# Mutational analysis of a minibinder against a barstar domain-containing protein

The target was a barstar (barnase inhibitor) domain-containing protein from Micrococcales.

Target sequence: MTTDWIAMPGSPTLEEKSEPYLVRASESGHLRQFLSSAGASVVDVDLGDSTSLVDVVGVLREGLEFPSWCGSGWDAVHDAFPELRAAWPLPLAIVVAGLPKLMAAKPHLALNTVLGLSRLCEEFSIAGDQVLVFYVGDRWDD

Starting binder: MSEEQKKRKKRLLRKFRKIFRIILQLIKDALESGESNFTEEDIEELAEDFEEFVEEQLRRLEEEEQ

Folding the sequences together gives this model.
Amino acid sequence: MTTDWIAMPGSPTLEEKSEPYLVRASESGHLRQFLSSAGASVVDVDLGDSTSLVDVVGVLREGLEFPSWCGSGWDAVHDAFPELRAAWPLPLAIVVAGLPKLMAAKPHLALNTVLGLSRLCEEFSIAGDQVLVFYVGDRWDD
Amino acid sequence: MSEEQKKRKKRLLRKFRKIFRIILQLIKDALESGESNFTEEDIEELAEDFEEFVEEQLRRLEEEEQ
């Protein structure tokens, strides 16, 4: 069964058509309209109060409704991959708030989160599924 | 090299550039704080994490060419 891939618009909402997608807070409404019209499932997570990898994965576990056996690191997220494919209608958009705050407070964690989510999206892509991550924040405003 | 692989390489390079800009912003913020515990070792760790990611991504691309 083939899922139609949504194409990223070249609009002001998305700076360049490449990951990581950085979205101005003022454009959040336009992003959501785009995702709705594209038929994407949307999951919201907020990383702004995270202080550790366990916190980041915990926020993802709650937002993505990970199975109860899932552990607390990036390996655990990757181990839950088959269940995530079964649980969510695809394409799936993960709308991430709080990255600018995390960047200020925990630079290593912020970078590792961006890299970890990029790896997750790549695993879905290899399986033929589209998962997108959008980082919404005031820092991306002019 | 196929047109599809050329497009994939181009997208990957843009991704690397955007992540690099995020790293520069992280460093700029730390330097501007003036009271940061952010050290040369922290910069090296950010760079190592990014380099490892880049190497991983390029290895995956090369494997797909085979």

No binder described here was made or tested, and all structures and binding effects are predictions.

## The binder's helices and target residues L111 to E122

The first step, Q57E, changed a glutamine in binder helix 2 that had no stable contact with the target. It appeared to leave predicted affinity lower than that of the incumbent, the best design so far, which was then the starting binder. The new glutamate lay near target E122, and repulsion between the two negative charges was the likely cost.

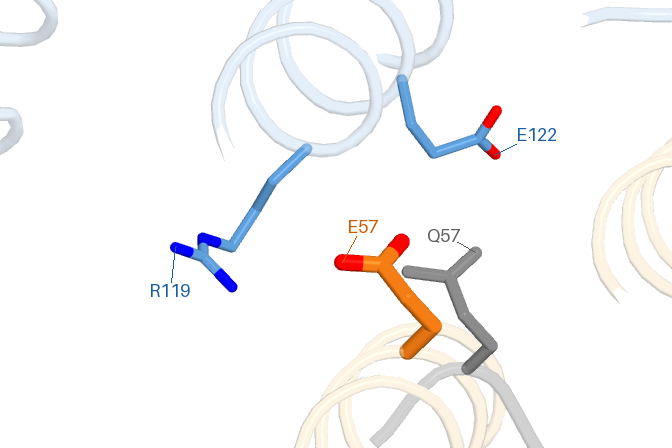
Q57E near target R119 and E122, with the old side chain in gray, the new one in orange and target residues in blue. Dashes in these pictures mark polar contacts in a single prediction; the discussion ignores those that don't recur across predictions.

The next mutation, I19V, shortened a helix 1 isoleucine that rested against target P20 and L115. The variant was predicted to underperform the incumbent by a wide margin. It could not be placed reliably on the target, which suggested that even one carbon mattered in filling this nonpolar contact.

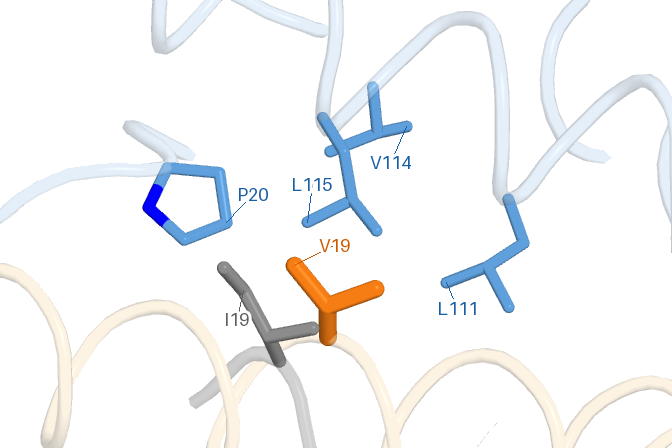
I19V among target P20, L111, V114 and L115.

E45D and E56I were then introduced together in helix 2, where E45 lay against target H108 and E56 formed a salt bridge with target R119. Modelled binding showed a large regression. D45 still met H108, while I56 touched R119 without pairing with its charge. The lost salt bridge was a plausible cause, although new polar contacts appeared elsewhere and the two mutations were not separated.

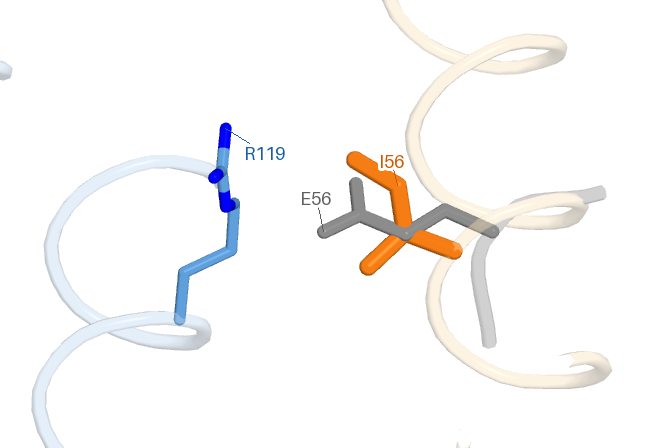
E56I beside target R119.

R14L and D49E altered two marginal contacts: binder R14 grazed target S18, and binder D49 grazed target L111, N112 and L115. The prediction was that the pair greatly reduced binding. No dependable binding mode emerged, and such light contacts did not explain why.

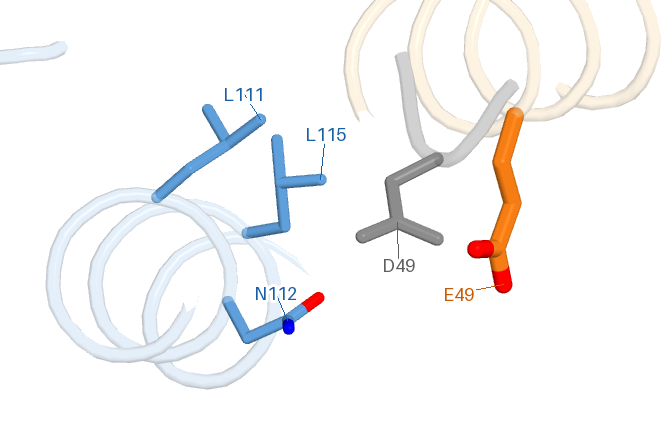
D49E near target L111, N112 and L115, with the variant overlaid on the earlier design's pose.

The following step combined R11E, at a helix 1 position with no consistent target contact, and I23Y, at one that pressed on target L111. Predicted binding was judged far worse, and the binder's placement became uncertain. Tyrosine may have been too bulky beside L111, but the charge reversal could also have contributed.

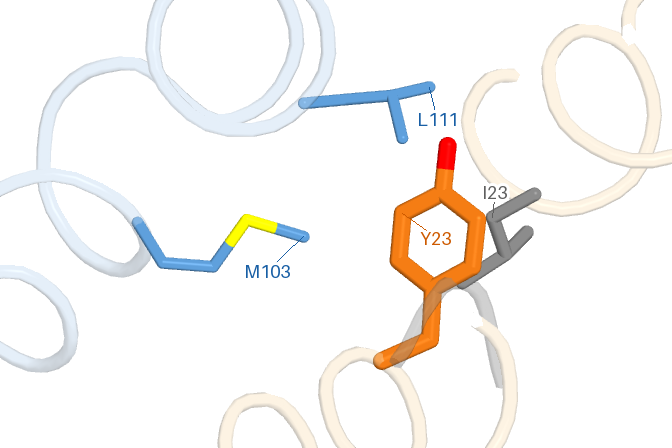
I23Y beside target M103 and L111.

F53L removed a helix 2 aromatic ring that lay across target L115, S118 and R119. This seemed to lower predicted affinity. Leucine retained only L115 of the three, and the binder shifted, rearranging contacts along helix 1. The smaller side chain probably could not span the surface that the ring had covered.

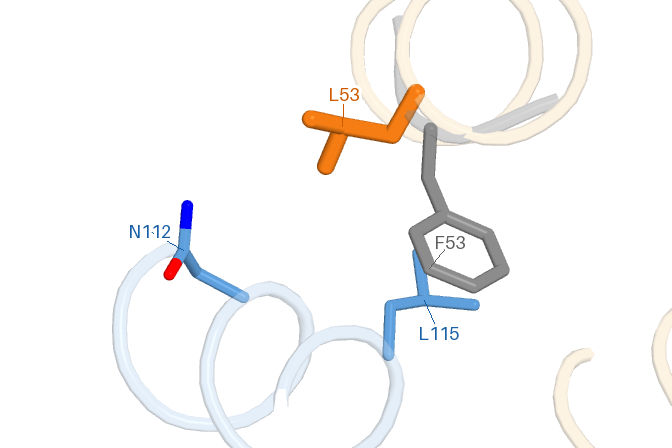
F53L near target N112 and L115, with the old binder overlaid on the new pose.

R8W and I23V replaced, respectively, an arginine paired with target E122 and the isoleucine against target L111. In the predictions, this variant fell far short of the incumbent and had no well-defined pose. Loss of either the salt bridge or some nonpolar bulk might have been responsible, since neither mutation was examined alone.

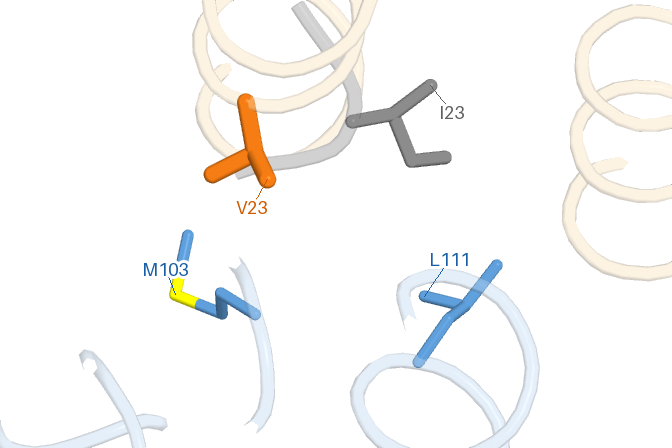
I23V near target M103 and L111, with the variant superimposed on the earlier design's pose.

I19Q returned to the binder isoleucine that met target P20 and L115. The computed result was a severe regression, with no reliable complex. A polar amide is poorly suited to such nonpolar neighbours. Taken with I19V, this implied that the site needed both the size and the hydrophobicity of isoleucine.

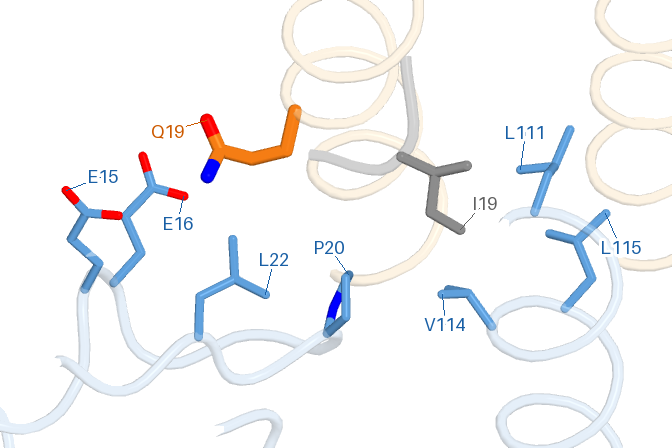
I19Q among target P20, L22, L111, V114 and L115, with the variant superimposed on the earlier design's pose.

R14L, at the arginine that brushed target S18, was next paired with E56T, at the glutamate bridged to target R119. The combination was expected to weaken binding sharply, and its position on the target was unresolved. Both mutations at position 56 had removed the negative charge, consistent with a useful salt bridge. However, R14L had also appeared in a much poorer variant, so the cause remained ambiguous.

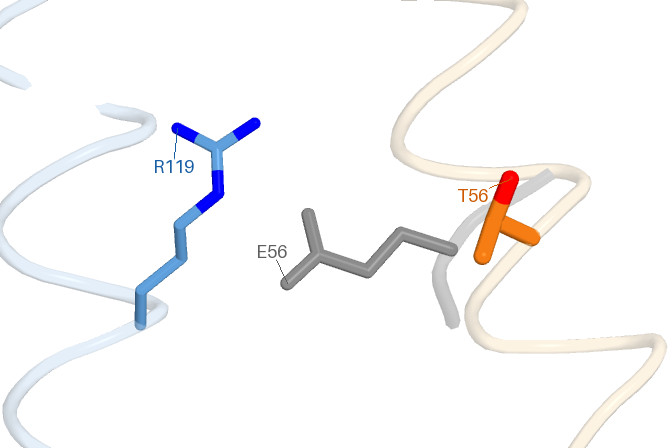
E56T beside target R119, with the variant placed on the earlier design's pose.

## Around target H108, L115 and the E19 loop

L46S put a small polar residue in place of a helix 2 leucine that contacted target H108 and L111. Its modelled binding was judged much worse. Serine hydrogen-bonded to H108 and still touched L111, but the binder adopted a different pose. One hydrogen bond apparently did not make up for the lost hydrophobic bulk.

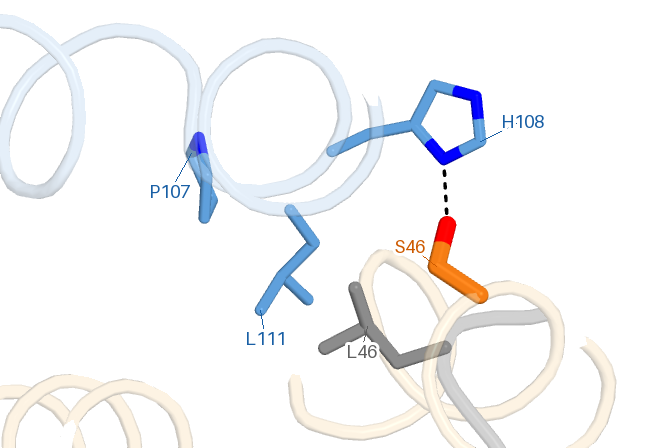
L46S beside target P107, H108 and L111.

D49Q neutralized the binder aspartate that lay at the fringe of target L111, N112 and L115. It appeared to leave predicted affinity about where it was, and the incumbent was retained. Glutamine settled against L111, while helix 1 gained some contacts and lost others. The negative charge at position 49 therefore seemed dispensable.

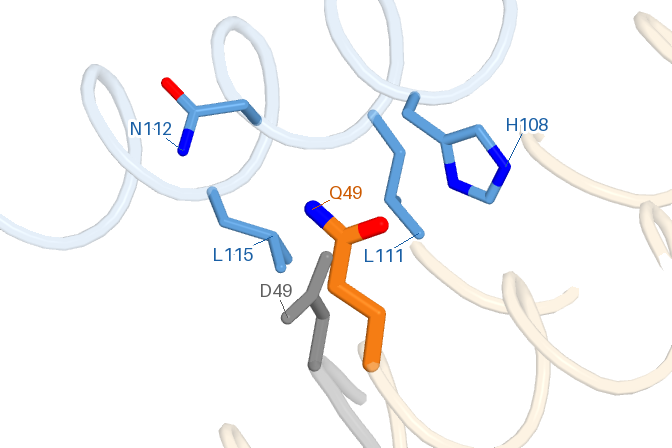
D49Q among target H108, L111, N112 and L115.

K15V and K18Q replaced two helix 1 lysines. K15 formed a salt bridge with target E19 and a hydrogen bond to target S118, while K18 lay along target S18 to P20, bonding to the backbone at both ends. The variant was predicted to underperform the incumbent. V15 kept only a packing contact with E19, and Q18 held on to E19 and P20 but lost S18. Fewer polar contacts with this acidic loop may have accounted for the decline, though each mutation's share was unknown.

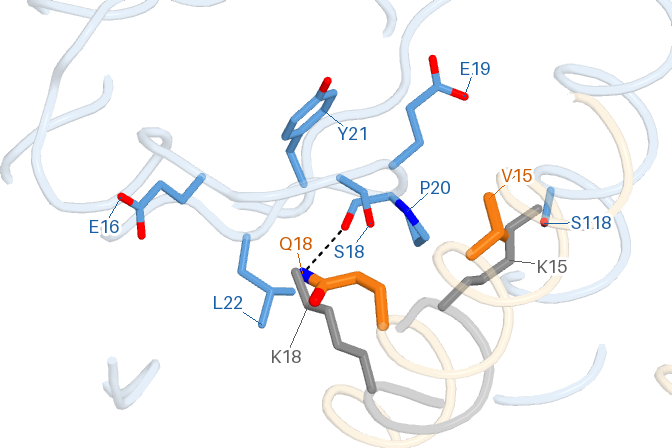
K15V and K18Q beside target E16, S18, E19, P20 and S118.

L46F enlarged the binder leucine that met target H108 and L111. The model indicated a regression in binding. Phenylalanine kept L111 but lost H108, and several helix 1 contacts changed. Since both a smaller polar residue and a larger aromatic one had fared worse, the site probably favored leucine's intermediate size and shape.

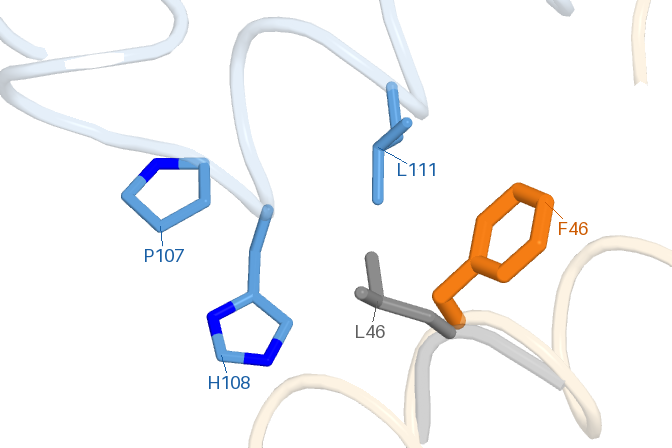
L46F beside target P107, H108 and L111.

F53V substituted a short branched side chain for the binder ring covering target L115, S118 and R119. The predicted effect was reduced binding. Like leucine, valine reached only L115 and the pose moved, supporting the inference that hydrophobicity alone was insufficient without the ring's breadth.

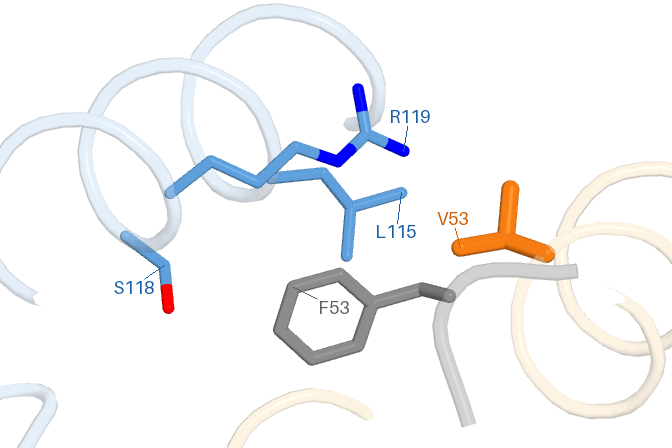
F53V facing target L115, S118 and R119.

## Helix 1 and the target's C-terminal loop

I22L and D29I were introduced together. Binder I22 made only glancing contact with target P20 and M103, and binder D29 formed a salt bridge with target R139. Predicted binding was judged better, and this variant became the incumbent. The new leucine reached a largely nonpolar pocket formed by target P20, L22, L99, V114, Y135 and W140, while I29 lay against target R139 and W140. Binder R11 and K15 also gained salt bridges to target E122. Leucine branches farther from the backbone than isoleucine, which may have let it enter the pocket, but the gain could be credited only to the pair.

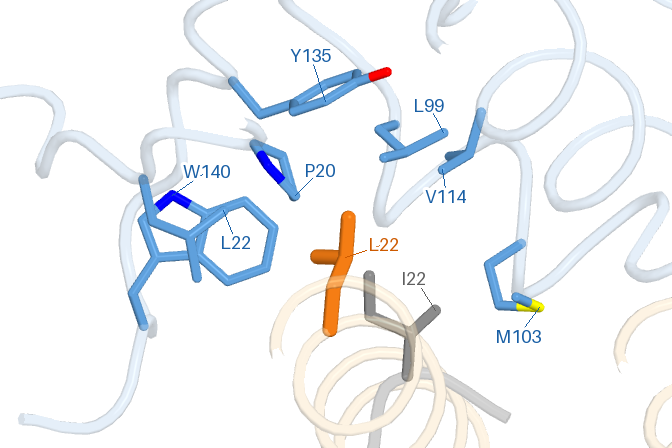
I22L among target P20, L22, L99, M103, V114, Y135 and W140.

K15I and A30S were applied to this new incumbent, in which binder K15 engaged target E19, S118 and E122, and binder A30 touched target M103 and A104. Predicted affinity seemed essentially unchanged, so neither mutation was kept. I15 retained only E19, and S30 hydrogen-bonded to the backbone of M103. Either the lysine's polar contacts contributed little or their loss was offset elsewhere, a result that also cautioned against blaming K15V for the earlier decline.

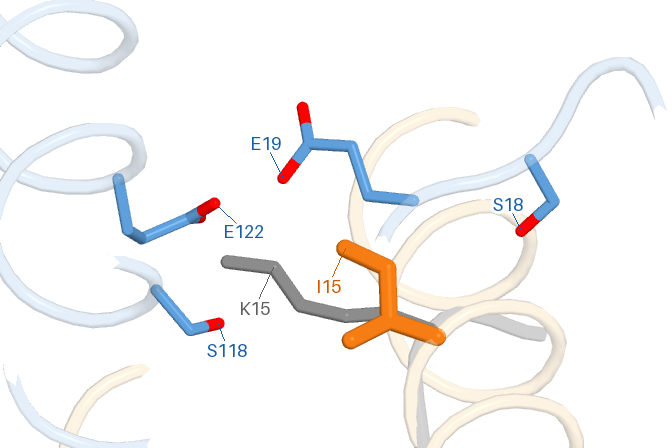
K15I near target S18, E19, S118 and E122.

K28R exchanged one positive residue for another at a binder position that formed a salt bridge with target D141. The variant was predicted to outperform the incumbent and replaced it. Arginine preserved the salt bridge and added a hydrogen bond to the backbone of target R139. Its guanidinium group can serve several partners at once, which probably outweighed the proximity of R139's own positive charge.

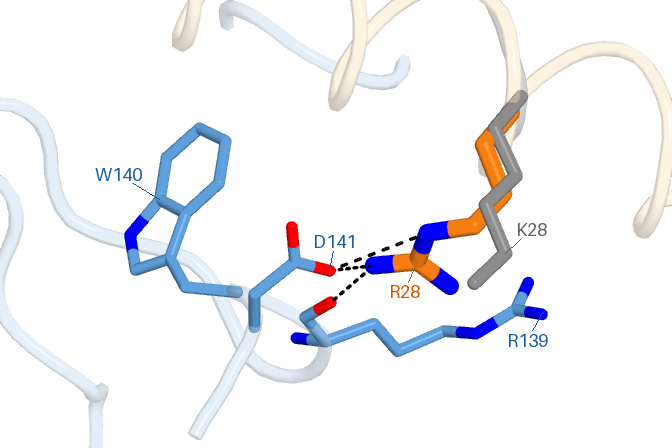
K28R beside target R139, W140 and D141.

R21H and Q25D changed a binder arginine that skimmed target E16 and a glutamine that lay against target W140 and D141, hydrogen-bonding to the latter's backbone. Computed binding regressed, and the incumbent stood. H21 had no persistent contact, D25 only brushed the target, and binder R28 lost its backbone hydrogen bond. A shorter, acidic residue probably suited the neighbourhood of D141 poorly, although R21H may have contributed.

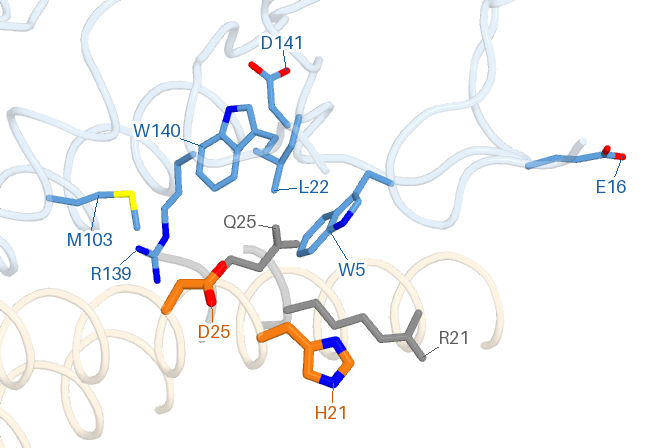
R21H and Q25D with target E16, M103, R139, W140 and D141.

## What the target wants from a binder

The best design carried I22L, K28R and D29I. It had a confidently modelled interface and was predicted to bind far better than the starting binder.

Final binder: MSEEQKKRKKRLLRKFRKIFRLILQLIRIALESGESNFTEEDIEELAEDFEEFVEEQLRRLEEEEQ

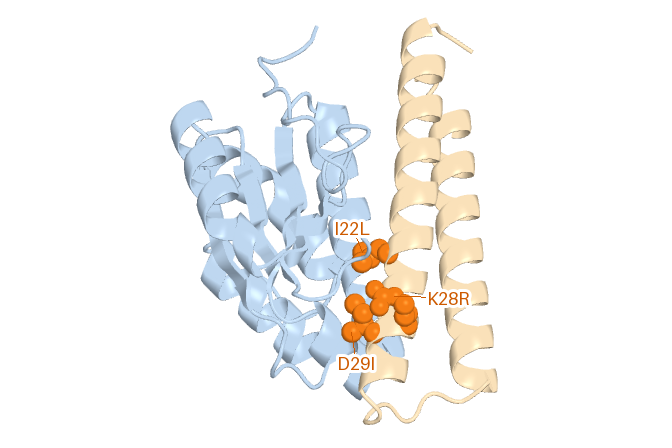
The final complex, with the target in pale blue, the binder in pale orange and the side chains that differ from the start as orange spheres.

The predictions favored closely fitted hydrophobic side chains at the centre of the interface. Single mutations supported binder I19 against target P20, L46 against target H108 and L111, and F53 across target L115, S118 and R119. Mutation pairs gave less direct support for I23 against target L111, and for L22 in the pocket by target Y135 and W140 together with I29 against target R139 and W140.

Around this centre, the predictions favored polar side chains long enough to reach their partners, most clearly binder R28, which met both target D141 and the R139 backbone. Keeping binder Q25 by target D141, K18 along the target's S18 to P20 loop, E56 opposite target R119 and R8 opposite target E122 also looked prudent, although each was changed only alongside another mutation. Binder position 49 tolerated glutamine, and positions 15 and 30 tolerated isoleucine and serine together.

The changes to avoid, on these predictions, were shrinking the central side chains, making positions 19 or 46 polar, placing an aromatic ring at 46 or possibly 23, and bringing negative charge close to target E122 or, less certainly, D141.